Client: The target is bacterial 2-amino-4-hydroxy-6-hydroxymethyldihydropteridine pyrophosphokinase: MNTFLIALGSNLGDRKYYIDQAVLAIGDRLGKVTDIAKVLETEPIGAADQSFFNTALLCQTALDPEAALAELLRIEIDLGRVRMERWGNRTIDCDIILWRAKDGSFPPYKSETLTIPHPETCSRDFVLGPAAEIAGDWIHADQELTLRELWRIFLLKTKKSSP

The starting minibinder is: QEVNRADLTPEEFAEAFRAREFEGVPIPFVGSVSEETMRRYKEALKKAGLYDSTEARKEFKKIEIANEIARQ

Consultant: Every structure and binding outcome here comes from prediction, not measurement.

Client: Does the first step, E2Y+F29I in the binder, help or hurt?

Consultant: It hurts predicted binding, so the start remains the working design. Binder residue 29 leaves target G80 and M84 for G88, N89 and R90, forming a backbone hydrogen bond with G88, while Y2 takes over M84. Binder K62 also stops resting against target E76. Either replacement could be responsible.

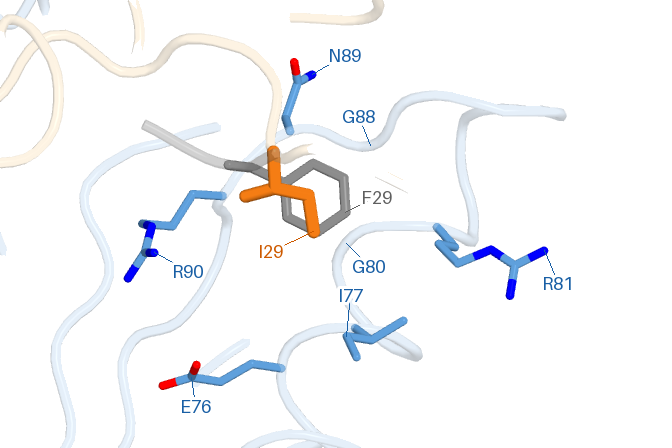
F29I is shown with the old side chain gray, the new one orange, and target residues, including G80, G88 and R90, blue. Throughout, dashed lines are the polar contacts of just the one model drawn; the discussion ignores those that don't recur across predictions.

Client: Will the target be bound less tightly after R20Y+V25A+T54Y?

Consultant: No, more tightly in the model, and all three carry forward. In the binder's third helix, T54 lay against target T113 and L114 and hydrogen-bonded to T115. Y54 spreads across L114, T115, H118 and P119. Its broad ring is the likeliest contributor, since Y20 and A25 only graze the target, but it isn't tested alone.

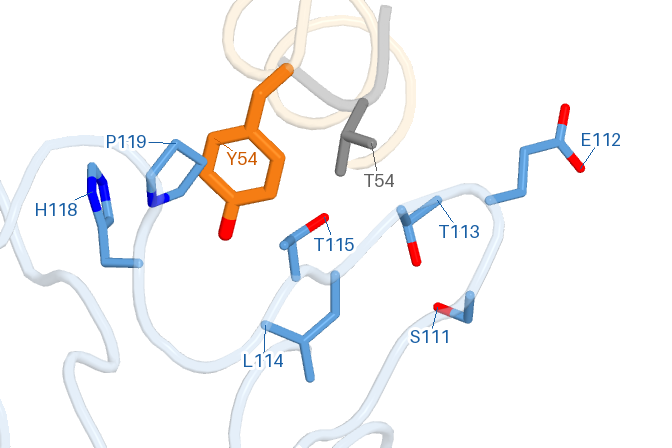
T54Y is shown with target L114, T115, H118 and P119.

Client: Does Q1R+K61L sacrifice binding strength?

Consultant: Yes, predicted strength falls sharply, and both are dropped. Binder Q1 had no lasting contact, while K61 lay against target L73 and T113. Leucine looks reasonable there, but the variant can't be placed reliably, leaving the cause unclear.

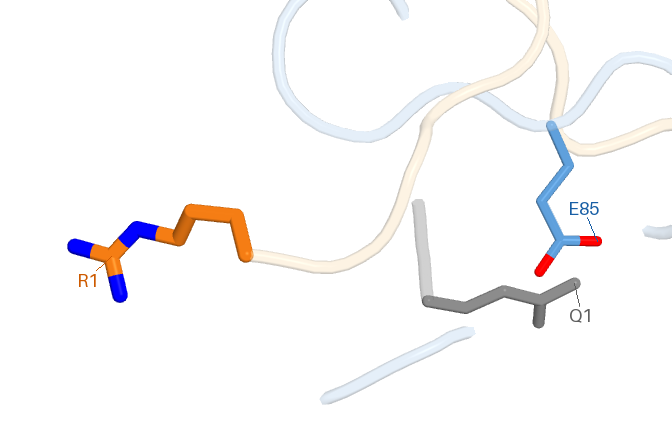
Q1R is overlaid on the earlier pose near target E85.

Client: Is the effect of Y20Q+I63L on affinity positive, negative, or null?

Consultant: Positive, as predicted, so this becomes the working design. Binder residue 20 now skims target W87 instead of R124, and residue 63 still has no stable partner. The binder shifts, bringing its K42 into a salt bridge and Y51 into a hydrogen bond with target E112. The benefit may therefore be indirect.

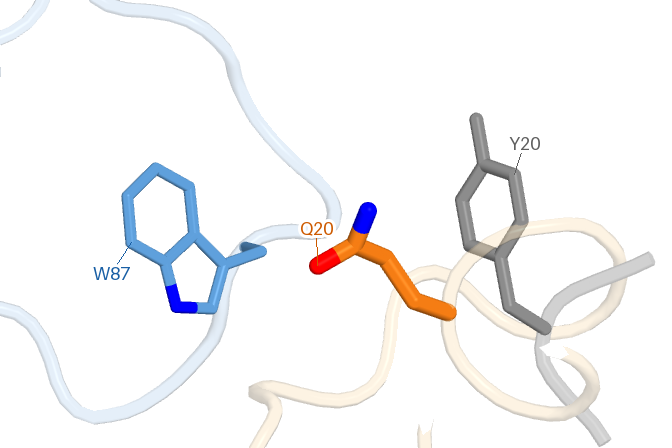
Y20Q appears near target W87, with the old binder overlaid on the new pose.

Client: Does Q20A+S53L help or hurt?

Consultant: It hurts predicted binding badly, and neither stays. Binder Q20 only brushed target W87, and loop residue S53 had no regular partner. Those contacts don't explain why the variant lacks a dependable pose.

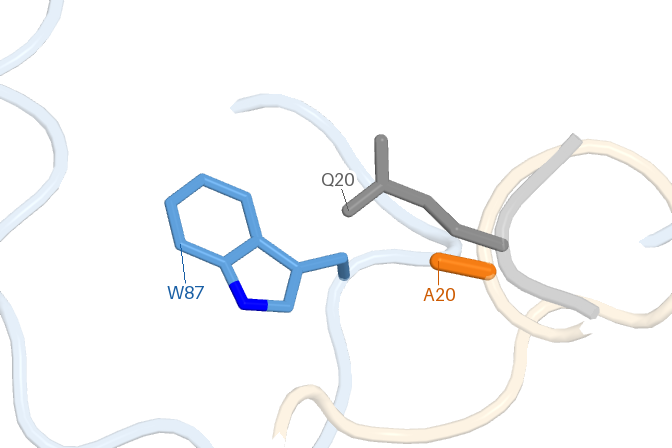
Q20A is overlaid on the earlier pose beside target W87.

Client: Will the target be bound less tightly after K61N+I65M?

Consultant: Yes, less tightly by prediction, so the working design stands. Binder N61 still meets target L73 and T113, and M65 adds R74 to isoleucine's partners A70, L73 and I77. The contacts offer no clear cause, though polar asparagine may suit this greasy patch less than lysine's long hydrocarbon stem.

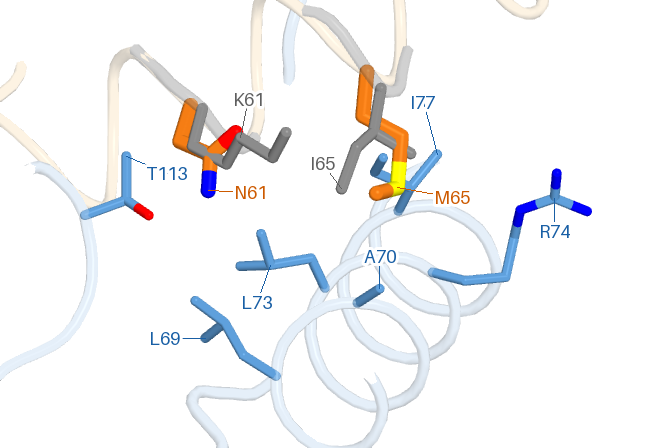
K61N and I65M are shown with target A70, L73, R74, I77 and T113.

Client: Does I27L+K42N+K58S sacrifice binding strength?

Consultant: Yes, much of the predicted strength goes, and the step is discarded. Binder I27 only grazed target W87, but K42 and K58 formed salt bridges with target E112 and D95. Short neutral side chains can't replace those charges, a plausible cause, although no trustworthy pose emerges.

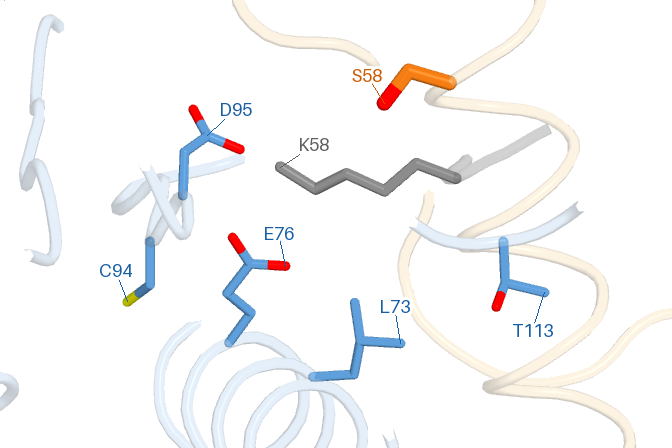
K58S is shown with target L73, E76 and D95.

Client: Is the effect of K42G+E55R on affinity positive, negative, or null?

Consultant: Strongly negative in the model, so neither is kept. The binder shifts, and its residues 42 and 51 release target E112. Where E55 made only glancing contact, R55 pairs with target D93 and D95 but approaches positive R90 and R124. Repulsion and the lost E112 contacts may outweigh the new bridges.

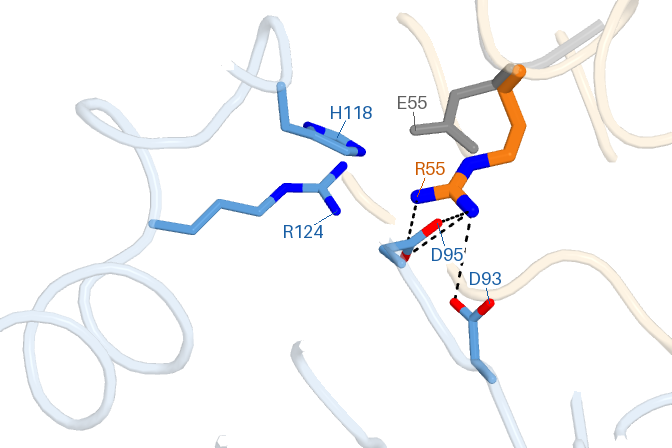
E55R is shown among target D93, D95, H118 and R124.

Client: Does A25I+K61T+K62N help or hurt?

Consultant: It hurts greatly in the prediction and is set aside. Binder A25 had no stable contact, but K61 met target L73 and T113, and K62 lay along L73 and I77 while pairing with E76. Shorter neutral residues probably lose that reach and attraction, though the variant's placement is too uncertain to tell.

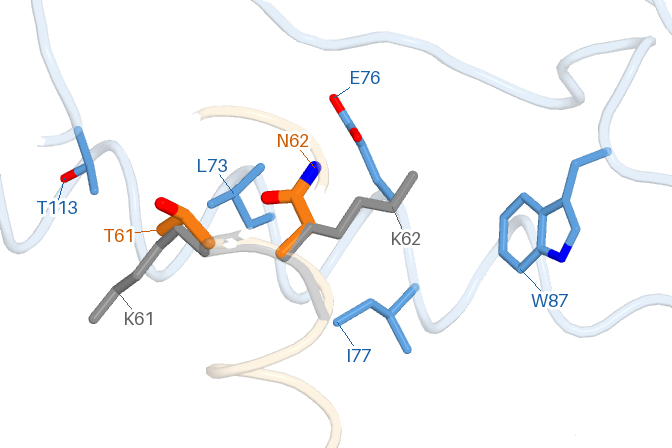
K61T and K62N are overlaid on the earlier pose near target L73, E76, I77 and T113.

Client: Will the target be bound less tightly after R5L+K61F?

Consultant: No, tighter binding is expected, and both join the working design. Binder F61 keeps lysine's contacts with target L73 and T113 and adds L69 and A70, while binder K58 also reaches L69. Residue 5 has no lasting contact either way, so the gain probably comes from the ring filling this nonpolar patch.

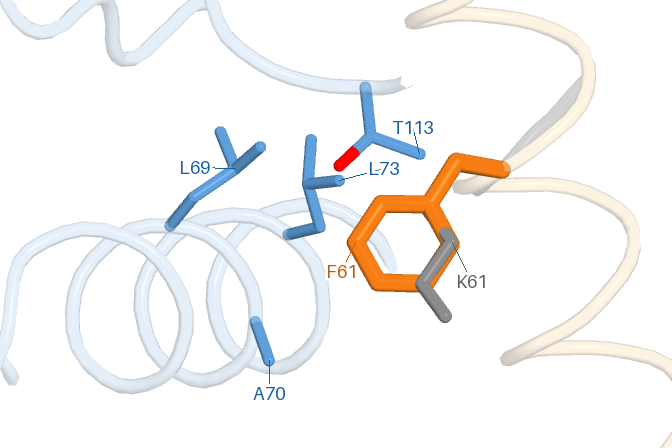
K61F is shown with target L69, A70, L73 and T113.

Client: Does P28Y+Y51R sacrifice binding strength?

Consultant: Yes, the computed loss is large, and both are dropped. Binder P28 skimmed target E85 and W87, while Y51 rested on and hydrogen-bonded to E112. Losing that tyrosine or proline's loop stiffness could matter, but there is no reliable pose to check.

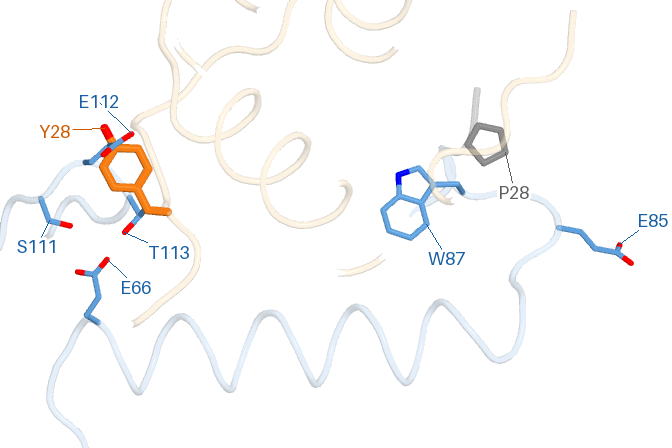
P28Y is overlaid on the earlier pose, with target E85, W87 and E112 drawn.

Client: Is the effect of E21D+I65S on affinity positive, negative, or null?

Consultant: Strongly negative by prediction, so nothing carries forward. Binder I65 covered target A70, L73, R74 and I77, whereas small, polar serine only brushes L73 and I77. The shorter D21 also loses the salt bridge to target R90. Uncovering the hydrophobic surface is probably costly.

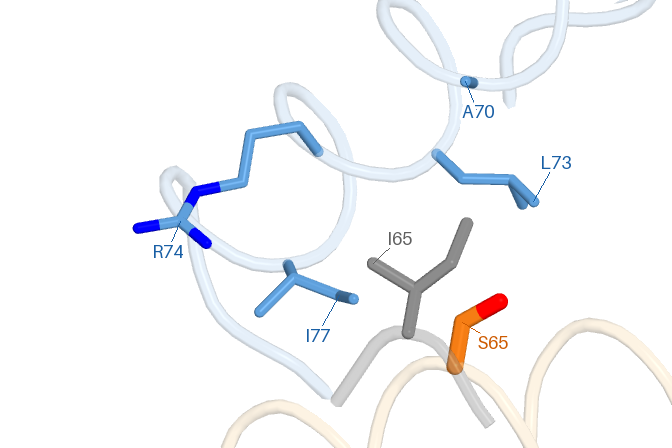
I65S is shown with target A70, L73, R74 and I77.

Client: Does K42L+F61S help or hurt?

Consultant: It hurts modelled binding severely, and the working design stands. Binder L42 can't form lysine's salt bridge with target E112. S61 loses the ring's contacts with target L69 and A70 and scarcely reaches L73 and T113. Charge pairing and packing go together, so their costs can't be separated.

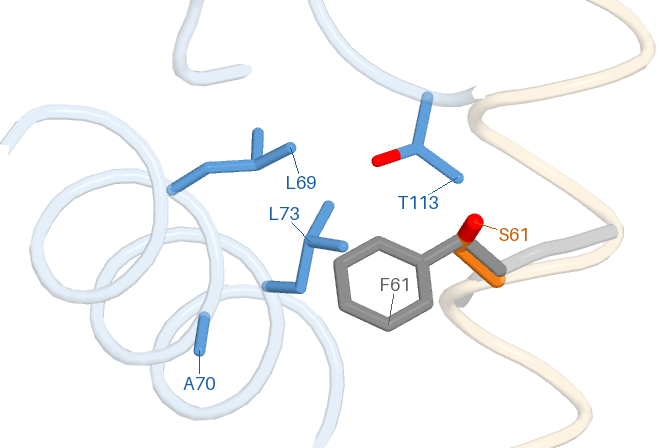
F61S is shown with target L69, A70, L73 and T113.

Client: Will the target be bound less tightly after Y51F+E59F+F61R?

Consultant: Yes, far less tightly in the model, so none stays. The binder shifts, its residues 42 and 51 lose target E112, and F59 gives up glutamate's bridge to target R90. R61 retains target L73 and T113 but not L69 or A70, suggesting that length can't substitute for the ring.

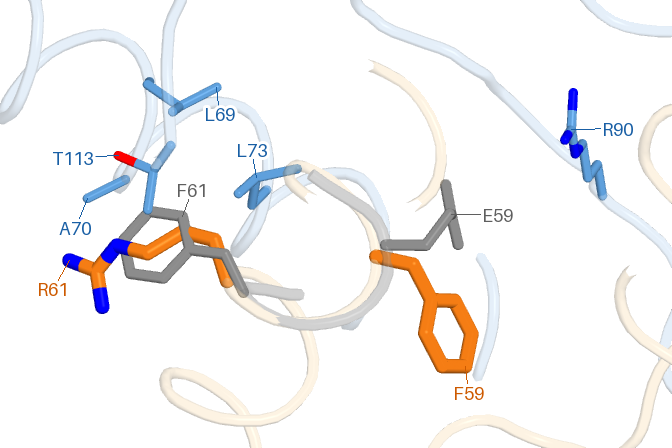
E59F and F61R are shown with target L69, A70, L73, R90 and T113.

Client: Does P28F+K62I sacrifice binding strength?

Consultant: Yes, predicted strength drops steeply, and both are discarded. Binder F28 finds target M84, and I62 keeps L73 and I77 and adds R81, but loses the E76 salt bridge. In the shifted pose, binder I65 also leaves target A70. Position 62 seems to need charge as well as packing, though F28 may share the blame.

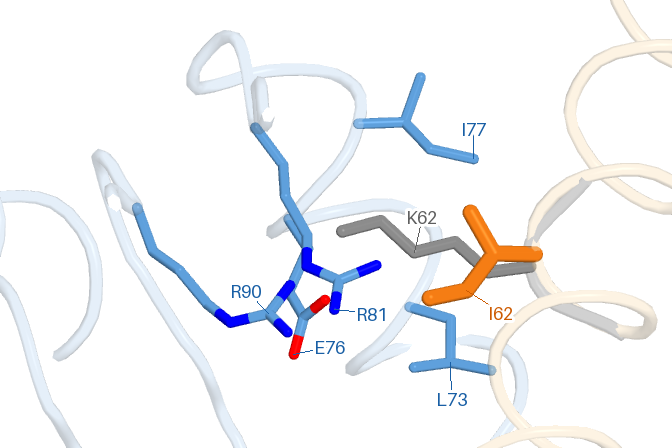
K62I is shown with target L73, E76, I77 and R81.

Client: Is the effect of K58R+I69V on affinity positive, negative, or null?

Consultant: About null, as computed, so the working design is unchanged. Binder R58 keeps the bridge to target D95 and adds bonds to E76 and the C94 backbone, but loses target L69. The smaller binder V69 leaves target I77 and just grazes R74. Gains and losses may cancel.

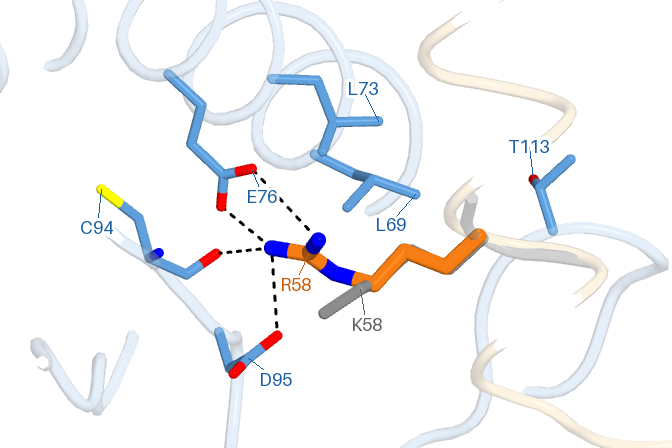
K58R is shown with target L69, E76, C94 and D95.

Client: Does E21V+L45A help or hurt?

Consultant: It helps predicted binding, and both are kept. Neither new side chain holds the target, and binder E21's bridge to target R90 disappears. Elsewhere, binder K46 pairs with target E112 and R57 hydrogen-bonds to T115, while binder Y51 and E55 lose hydrogen bonds. The gain looks indirect. Because that R90 bridge appears dispensable, I65S is the likelier culprit in E21D+I65S.

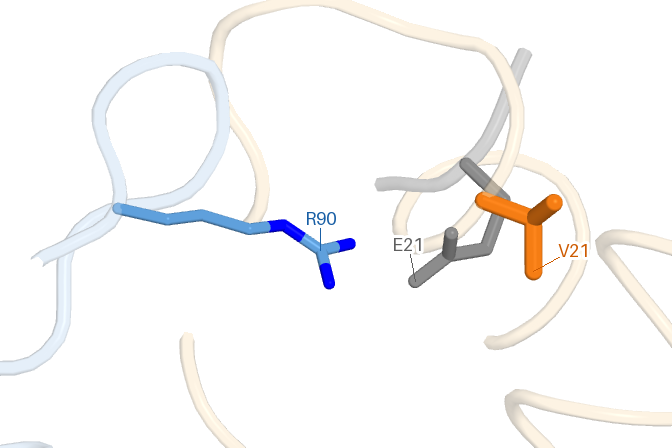
E21V is shown with target R90.

Client: Will the target be bound less tightly after K46H+Y54W?

Consultant: Yes, far less tightly by prediction, and neither is adopted. Binder H46 loses the salt bridge to target E112. W54 keeps target H118 and P119 but leaves L114 and T115, so the bulkier ring may fit less well, though either replacement could drive the loss.

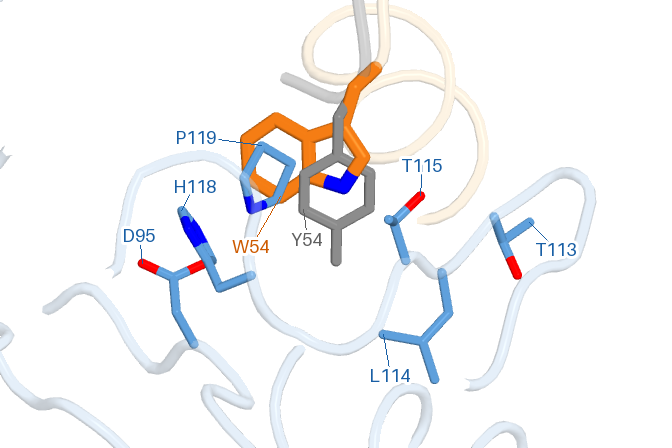
Y54W is shown with target L114, T115, H118 and P119.

Client: Which design comes out best overall?

Consultant: The one carrying R5L+R20Q+E21V+V25A+L45A+T54Y+K61F+I63L. It has a confidently modelled interface and is predicted to bind far better than the start: QEVNLADLTPEEFAEAFRAQVFEGAPIPFVGSVSEETMRRYKEAAKKAGLYDSYEARKEFFKLEIANEIARQ

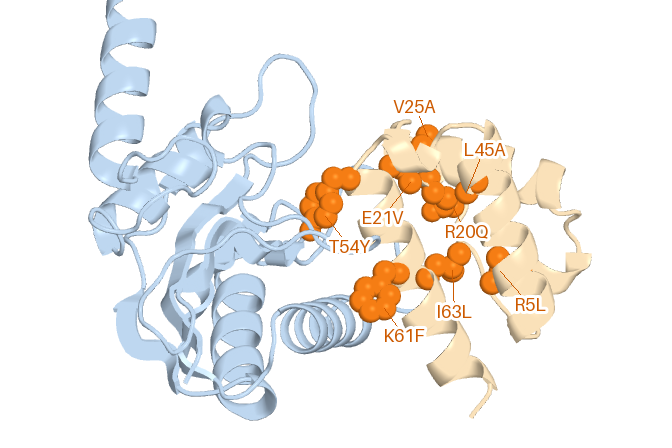
The whole complex shows the target pale blue, the binder pale orange, and side chains differing from the start as orange spheres.

Client: What does this target want from a binder?

Consultant: The predictions favor a third helix that covers the target's nonpolar surface. Binder F61 and I65, with A66 alongside, cover target L69, A70, L73 and I77, while Y54 spans the target loop from L114 to P119. Shape seems to matter as well as greasiness, since variants with leucine at 61 or tryptophan at 54 fare poorly.

Around that core they favor long positive side chains facing target acids: lysine or arginine at 58 for D95, K62 for E76, and K42 and K46 for E112. Binder Y51 and R57 also hold E112, and E59 pairs with target R90.

They disfavor small polar residues at 61 or 65, removing those lysine charges, and arginine at 55 near the target's own arginines. Every step combines replacements, so each preference at a single position remains an inference.